# Fitting a minibinder to a helical face of a CTLH domain-containing protein

How can a binder cover oily side chains without stranding the charges beside them? This site, on a CTLH domain-containing protein from *Acrocarpospora corrugata*, posed that problem by setting leucine, isoleucine and methionines among arginines and aspartates.

Target sequence: MAQDKAAEMLRNLVSFLRARSWNDSRRILDEHPELLYSAASDMLAIMIQDPQTTAMVYPGLSQAKRDPLLREHLGLLRRCREVGVGRAFAELEGR

Starting binder, 76 residues: FVEELEKLTDEELLEVLKKYPEVFNRLIDLAPSVVHGMEHPEELTEEEKKRTEREKNMIKRAINVVIKAIFKEENN

A model of the two together, with the target as the first chain:
């Protein structure tokens, strides 16, 4: 039974990346736990290497601003898988 | 599999991904090995580097056309 699982995951990943605050980012992860699977972080890792695509995700930002922000989200997803969502966000916001 | 998709235009690729959603799923199934090769190129033979780059580029194109479609929906 074929499903558009990866495309739906990508849609939710874009929402996560575009969230206006870390609280909203956390909420999106809570609503879409499939974003914690490696497929989501792997898509993001590959997406980062395509400026045409990342410009669509963050249309108001220069590449110099997009790259660190995107890599921060990638690191966050990977950290969430390592230590859990609660710990990862606590680390992020307790800095 | 990747060889067949590489021949398509972006418009043809999007139509295939819409009509056959399992195609995008199969592309993303390749992503773990592609990302490993991106992050550890010193562990790859020259042949593996070529395959990784080819698969990476195909996945990049697929992500690009799907995201374009997502934002086109929002503009309507």
């Amino acid at each position: 039974m074929a499903q558009d699982k990866a495309a739906e995951m990508l849609r939710n990943l874009v929402s996560f990346l575009r969230a206006r605050s870390w609280n909203d980012s956390r909420r999106i992860l809570d609503e879409h736990p499939e974003l914690l699977y490696s497929a989501a972080s792997d898509m993001l890792a590959i997406m980062i290497q395509d400026p045409q695509t990342t410009a669509m995700v963050y249309p108001g930002l220069s590449q110099a601003k997009r790259d660190p922000l995107l890599r921060e989200h990638l690191g966050l997803l990977r950290r969430c898988r390592e230590v859990g969502v609660g710990r990862a966000f606590a680390e992020l916001e307790g800095r | 599999f990747v060889e067949e998709l590489e021949k398509l235009t972006d418009e043809e690729l999007l139509e295939v991904l819409k009509k056959y959603p399992e195609v995008f799923n199969r592309l993303i199934d390749l992503a773990p090995s592609v990302v490993h090769g991106m992050e550890h190129p010193e562990e790859l033979t020259e042949e593996e580097k070529k395959r990784t780059e080819r698969e990476k580029n195909m996945i990049k194109r697929a992500i690009n056309v799907v995201i374009k479609a997502i934002f086109k929906e929002e503009n309507n």

All structures were computer models, and the binding effects were predicted from them rather than measured. Each variant was compared with the parent sequence, meaning the best design up to that point. Swapped residues always belong to the binder, whose third and fourth helices faced the site, and the residues they touch belong to the target.

## 1. L17F+P32G+F71M

Leu17 had no steady target contact, Pro32 grazed Ser38 and Asp42, and Phe71 packed against Val14, Arg18 and Met56. The variant was predicted to bind more tightly and became the parent sequence. Phe17 stayed off the target, Gly32 brushed Asp42, and Met71 only skimmed the old ring's partners and Val57. These light contacts did not explain the gain.

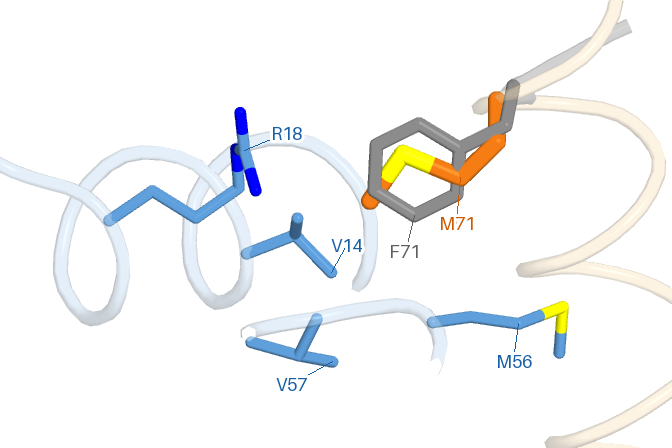
F71M beside the target's Val14, Arg18, Met56 and Val57, with the old side chain gray, the new one orange and target residues blue. Each close-up shows one of several predicted models, with close polar atoms joined by dashes; the discussion ignores those that don't recur across predictions.

## 2. V2I+T52V+K60M

Val2 and Thr52 made no lasting contact, while Lys60 lay against Ile46, Gln49 and Asp50. Predicted binding was about the same, so the parent sequence stayed. Met60 kept those partners, suggesting that the lysine had served mainly as a hydrocarbon chain.

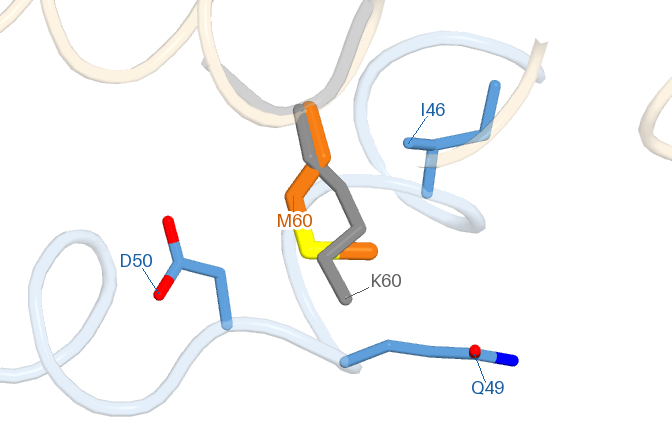
K60M with the target's Ile46, Gln49 and Asp50.

## 3. T52V+K60M

The same swaps at noncontacting Thr52 and at Lys60, over Ile46, Gln49 and Asp50, came without V2I. Again, predicted binding hardly changed. Met60 packed as before, and the binder's Lys56 lost its hydrogen bond to Gln49 at no evident net cost.

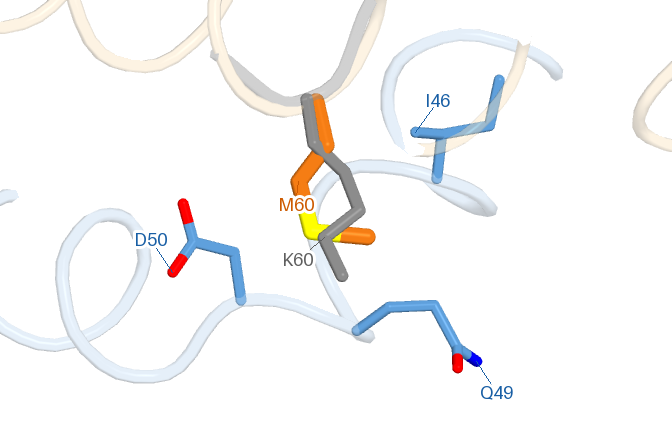
K60M near Ile46, Gln49 and Asp50 of the target.

## 4. D29P+V66I

Asp29 had no regular partner, and Val66 rested on Leu10. This variant was a poorer predicted binder. Ile66 additionally reached Ala7, but the binder's Asn25 lost its hydrogen bond to the Ala6 backbone. Proline lacks the amide hydrogen that supports a helix, so it may have distorted the third helix, though crowding by Ile66 was also possible.

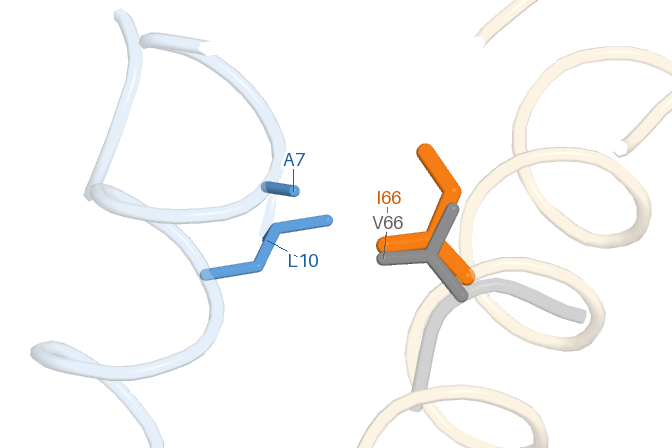
V66I beside the target's Ala7 and Leu10.

## 5. V2I+K60M

Val2 made no steady contact, whereas Lys60 met Ile46, Gln49 and Asp50. The pair left predicted binding essentially unchanged. Ile2 found no partner, and methionine again appeared to substitute for lysine's packing.

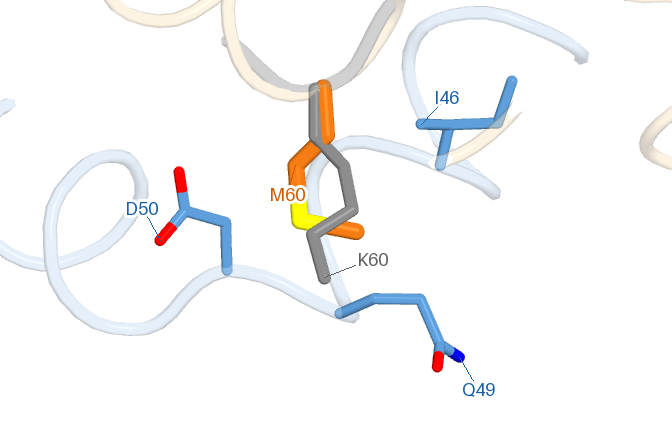
K60M against the target's Ile46, Gln49 and Asp50.

## 6. M38A+N64F+E73N

Met38 lightly touched Ala45, Ile46 and Gln49, Asn64 hydrogen-bonded to Thr53, and Glu73 formed a salt bridge with Arg11. The variant was predicted to bind more weakly. Phe64 packed on Gln52, Thr53 and Met56, while Ala38 and Asn73 lost touch with the target. The added packing apparently could not offset the combined losses.

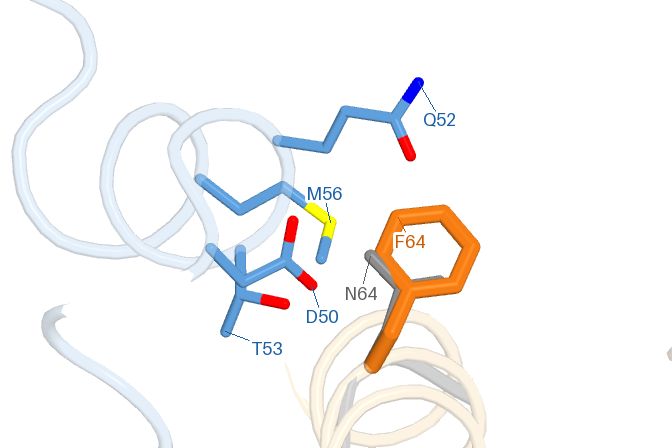
N64F among the target's Asp50, Gln52, Thr53 and Met56.

## 7. H36F+N64H

His36 had no stable contact, and Asn64 supplied the hydrogen bond to Thr53. The result was comparable to the parent sequence in predicted binding. Phe36 stayed out of the interface, while His64 packed on Gln52 and Met56 and retained the bond. A ring could evidently fit here, at least one with hydrogen-bonding nitrogens.

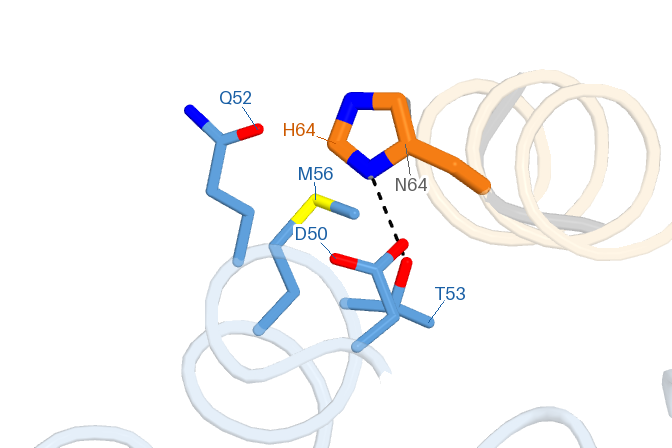
N64H with the target's Asp50, Gln52, Thr53 and Met56.

## 8. I28Q+A31G

Ile28 packed on Ala6 and Met43, and Ala31 grazed Asp42 and Ile46. Weaker binding was predicted. Gln28 kept only Met43, and Gly31 made glancing contacts. The binder's Gly32 gained a backbone hydrogen bond to Asp42, but its Asn25 lost the one to Ala6. A polar amide probably suited this oily spot badly, and glycine may have loosened the helix.

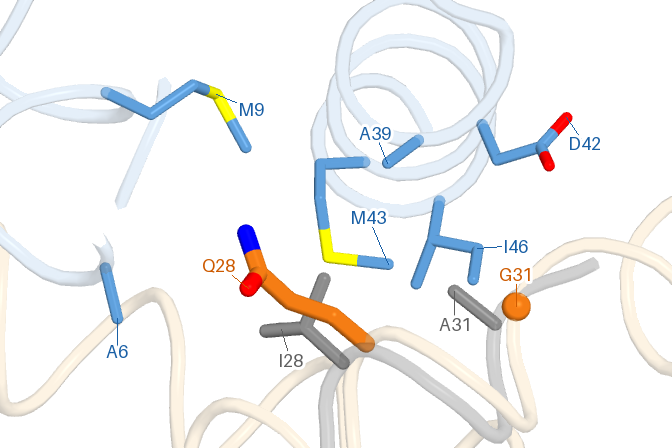
I28Q and A31G near the target's Ala6, Met9, Ala39, Asp42, Met43 and Ile46.

## 9. I28L+A31R+K60R

Ile28 sat on Ala6 and Met43, Ala31 skimmed Asp42 and Ile46, and Lys60 lay along Ile46, Gln49 and Asp50. This was a far poorer predicted binder. Arg31 packed on Ala39 and made a salt bridge with Asp42, yet Leu28 lost Ala6 and Arg60 lost Gln49. The binder's Pro21 also left Asp4, and Asn25 lost its bond to Ala6. Arginine's bulk at position 31 may have displaced the third helix.

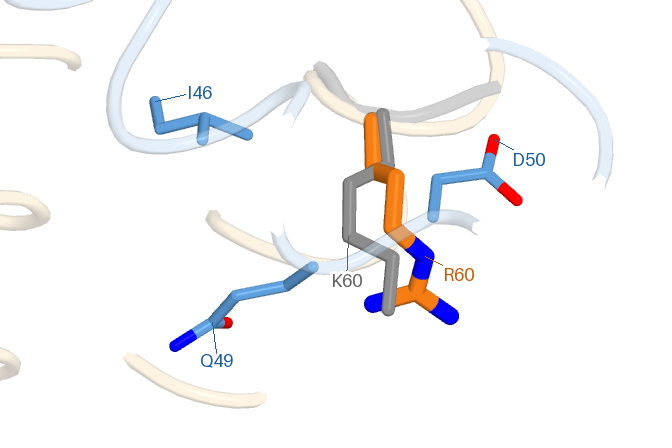
K60R beside the target's Ile46, Gln49 and Asp50.

## 10. F1M+K60M

Phe1, at the binder's tip, had no steady contact, and Lys60 packed on Ile46, Gln49 and Asp50. The variant was a better predicted binder and became the parent sequence. Met1 stayed off the target, Met60 kept the same partners, and the binder's Lys56 lost its bond to Gln49. K60M had been neutral in other combinations, hinting at a role for F1M, but that swap was never tried alone and the contacts offered no explanation.

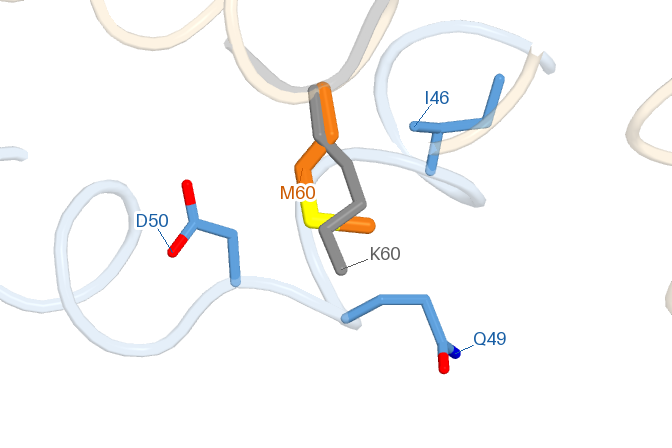
K60M alongside the target's Ile46, Gln49 and Asp50.

## 11. M38R+I63V+K68L

Met38 rested on Gln49, Ile63 on Leu10, Met43 and Met47, and Lys68 on Met56. Together the swaps weakened predicted binding. Arg38 hydrogen-bonded to Gln49 and Leu68 retained Met56, but Val63 no longer reached Met43. Removing a carbon may have left a gap in the hydrophobic center.

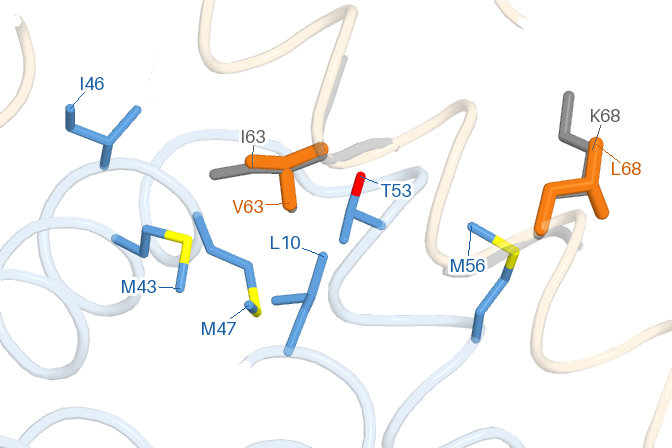
I63V and K68L with the target's Leu10, Met43, Ile46, Met47, Thr53 and Met56.

## 12. I28F+G32F+V66F

Ile28 contacted Ala6 and Met43, Gly32 brushed Asp42, and Val66 touched Leu10. The variant was predicted to bind more weakly. Phe28 kept its partners, Phe32 grazed Ser38 and Asp42, and Phe66 added Ala7. However, the binder's Pro21 lost Gln3 and its Phe24 lost Leu10, suggesting that the rings crowded their neighbors.

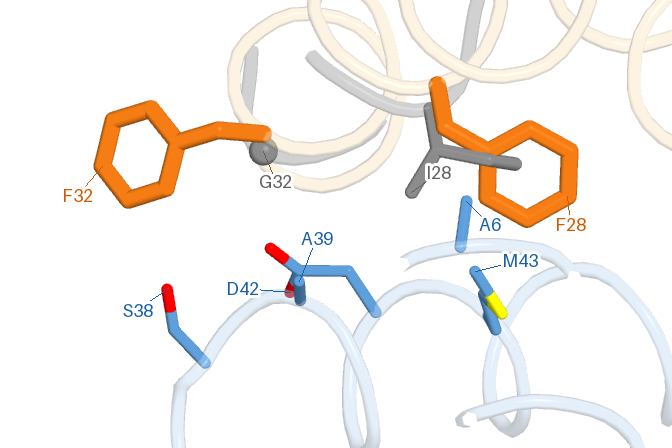
I28F and G32F near the target's Ala6, Ser38, Ala39, Asp42 and Met43.

## 13. I59Y+I67R+I70L

Ile59 packed on Ile46, Ile70 on Arg11, and Ile67 across Leu10, Val14, Met47 and Met56. Much weaker binding was predicted. Tyr59 added Met43, and Leu70 added Leu10. Arg67 hydrogen-bonded to the Met56 backbone but abandoned its other hydrophobic partners and approached the target's Arg18. Repulsion between those positive charges plausibly contributed.

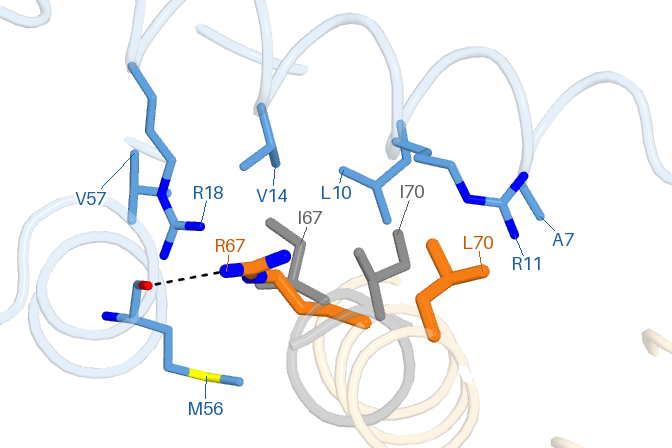
I67R and I70L among the target's Ala7, Leu10, Arg11, Val14, Arg18, Met56 and Val57.

## 14. I59L+I63L+E73Q

Ile59 touched Ile46, Ile63 covered Leu10, Met43 and Met47, and Glu73 paired with Arg11. Predicted binding stayed roughly level. Both leucines kept the old partners, Leu63 added Ile46, and Gln73 hydrogen-bonded to Arg11. Preserving size and general chemistry seemed sufficient.

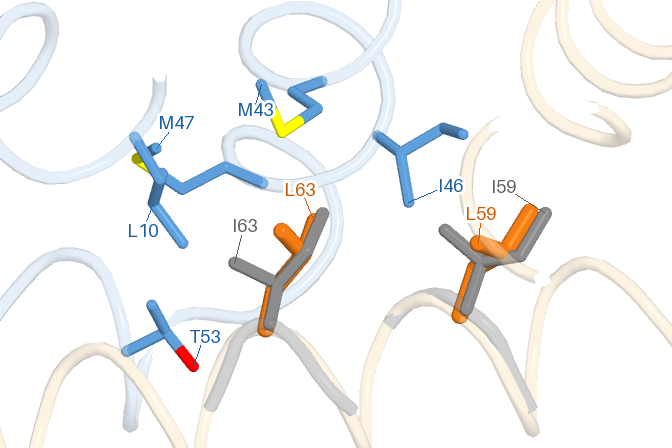
I63L and I59L against the target's Leu10, Met43, Ile46, Met47 and Thr53.

## 15. F24M+I67T+E74I

Phe24 packed on Ala6, Ala7 and Leu10, Ile67 spanned Leu10, Val14, Met47 and Met56, and Glu74 had a salt bridge to Arg11 in this parent sequence. The variant was a similar predicted binder. Met24 lost Leu10, Thr67 packed only on Thr53 and Met56, and Ile74 had no steady partner. The binder's Met71 settled against Arg18, but why so many losses were tolerated remained unclear.

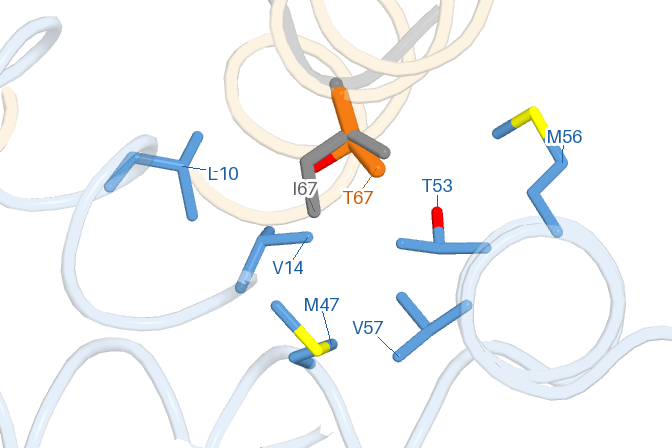
I67T with the target's Leu10, Val14, Met47, Thr53, Met56 and Val57.

## 16. V34L+V66S+E74Y

Val34 rested on Ile46 and Val66 on Leu10, while Glu74 paired with Arg11. This combination was a poorer predicted binder. Tyr74 packed on Val14 and Arg18 and hydrogen-bonded to Ser15, but Leu34 lost Ile46 and Ser66 only grazed Leu10. New contacts at the rim probably could not repay the lost hydrophobic packing.

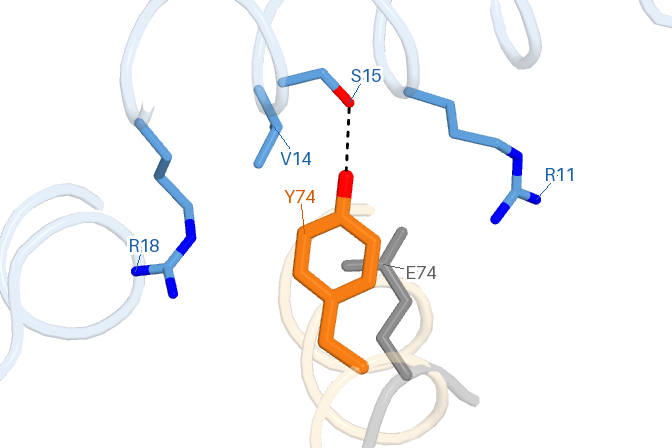
E74Y beside the target's Arg11, Val14, Ser15 and Arg18.

## 17. I63L+I67V+E73L

Ile63 met Leu10, Met43 and Met47, Ile67 met Leu10, Val14, Met47 and Met56, and Glu73 bridged to Arg11. Little change in binding was predicted. Leu63 added Ile46, Val67 packed on Leu10, Thr53 and Met56, and Leu73 left the target. That salt bridge appeared dispensable, and position 67 again accepted a smaller, uncharged side chain.

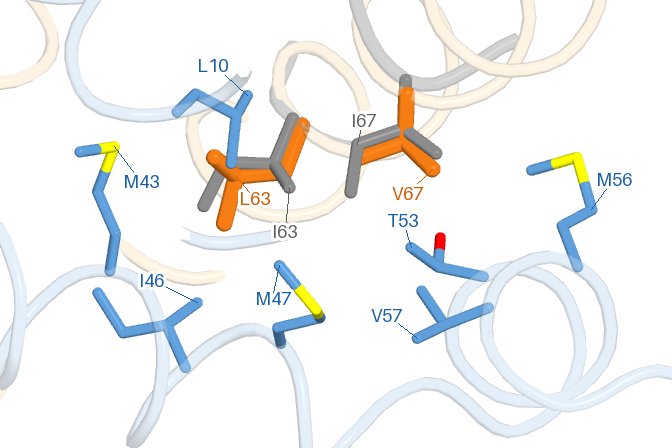
I67V and I63L among the target's Leu10, Met43, Ile46, Met47, Thr53, Met56 and Val57.

## 18. I59E+K68V+I70Y

Ile59 lay on Ile46, Lys68 on Met56, and Ile70 on Arg11. The variant was predicted to bind more weakly. Each replacement kept its partner, and Tyr70 also packed on Ala7 and hydrogen-bonded to its backbone, while the binder's Ile67 lost Met56. Stripping water from Glu59's carboxylate to place it against Ile46 was one likely cost.

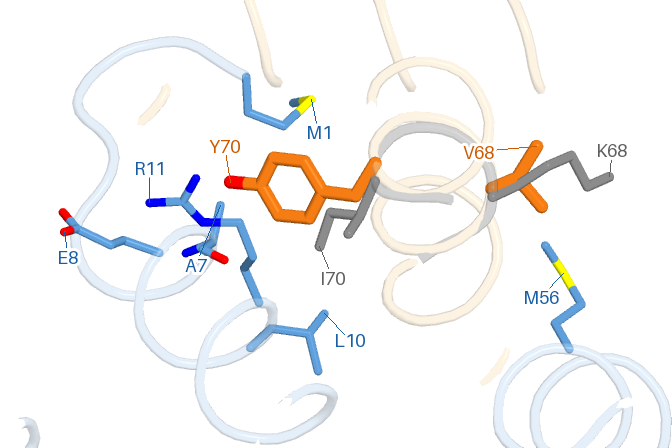
I70Y and K68V near the target's Met1, Ala7, Glu8, Leu10, Arg11 and Met56.

## 19. V34L+E73Y

Val34 packed on Ile46, and Glu73 formed its salt bridge with Arg11. Predicted binding weakened. Neither replacement held a steady contact, and the binder's Met38 lost Gln49. Since variant 17 had tolerated losing the salt bridge, V34L was the likelier cause, although it was never isolated.

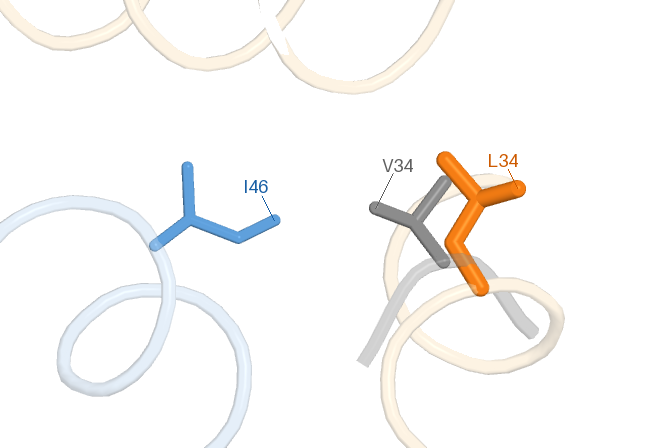
V34L beside the target's Ile46.

## What the target wants from a binder

The best design was variant 10, carrying F1M+L17F+P32G+K60M+F71M. It was predicted to bind far more tightly than the starting binder, with a confidently modelled interface.

Final sequence: MVEELEKLTDEELLEVFKKYPEVFNRLIDLAGSVVHGMEHPEELTEEEKKRTEREKNMIMRAINVVIKAIMKEENN

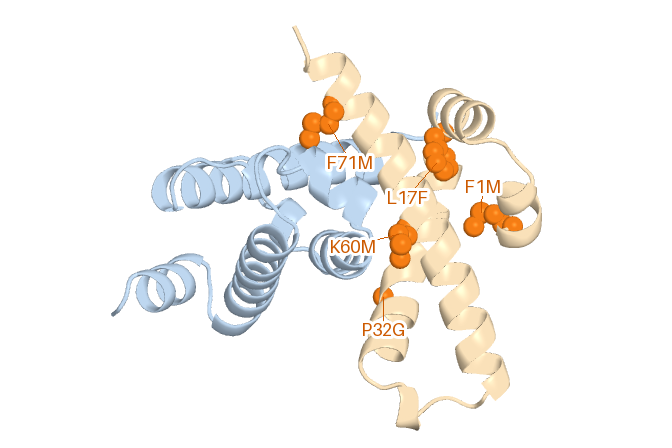
The final complex, with the target pale blue, the binder pale orange and side chains that differ from the start as orange spheres.

The predictions favored medium-sized aliphatic side chains over the target's Leu10, Met43, Ile46 and Met47: isoleucine at binder position 28, valine at 34 and 66, and isoleucine or leucine at 59 and 63. Position 67 accepted isoleucine, valine or threonine, and position 24 phenylalanine or methionine. Val35 and Ile70 extended the packing, and methionine served at 38 and 60.

Around this center, the binder's Asn25 bonded to the target's backbone, asparagine or histidine at 64 bonded to Thr53, and Glu39 paired with Arg78. Glu73 and Glu74 both paired with Arg11, but either appeared replaceable.

Because swaps came in groups, the warnings remain inferences. The predictions disfavored charge at 59 or 67, proline at 29, leucine at 34, valine at 63, and bulky side chains at 28, 31, 32 or 66. Above all, they favored preserving the close hydrophobic fit over trading it for extra hydrogen bonds or salt bridges.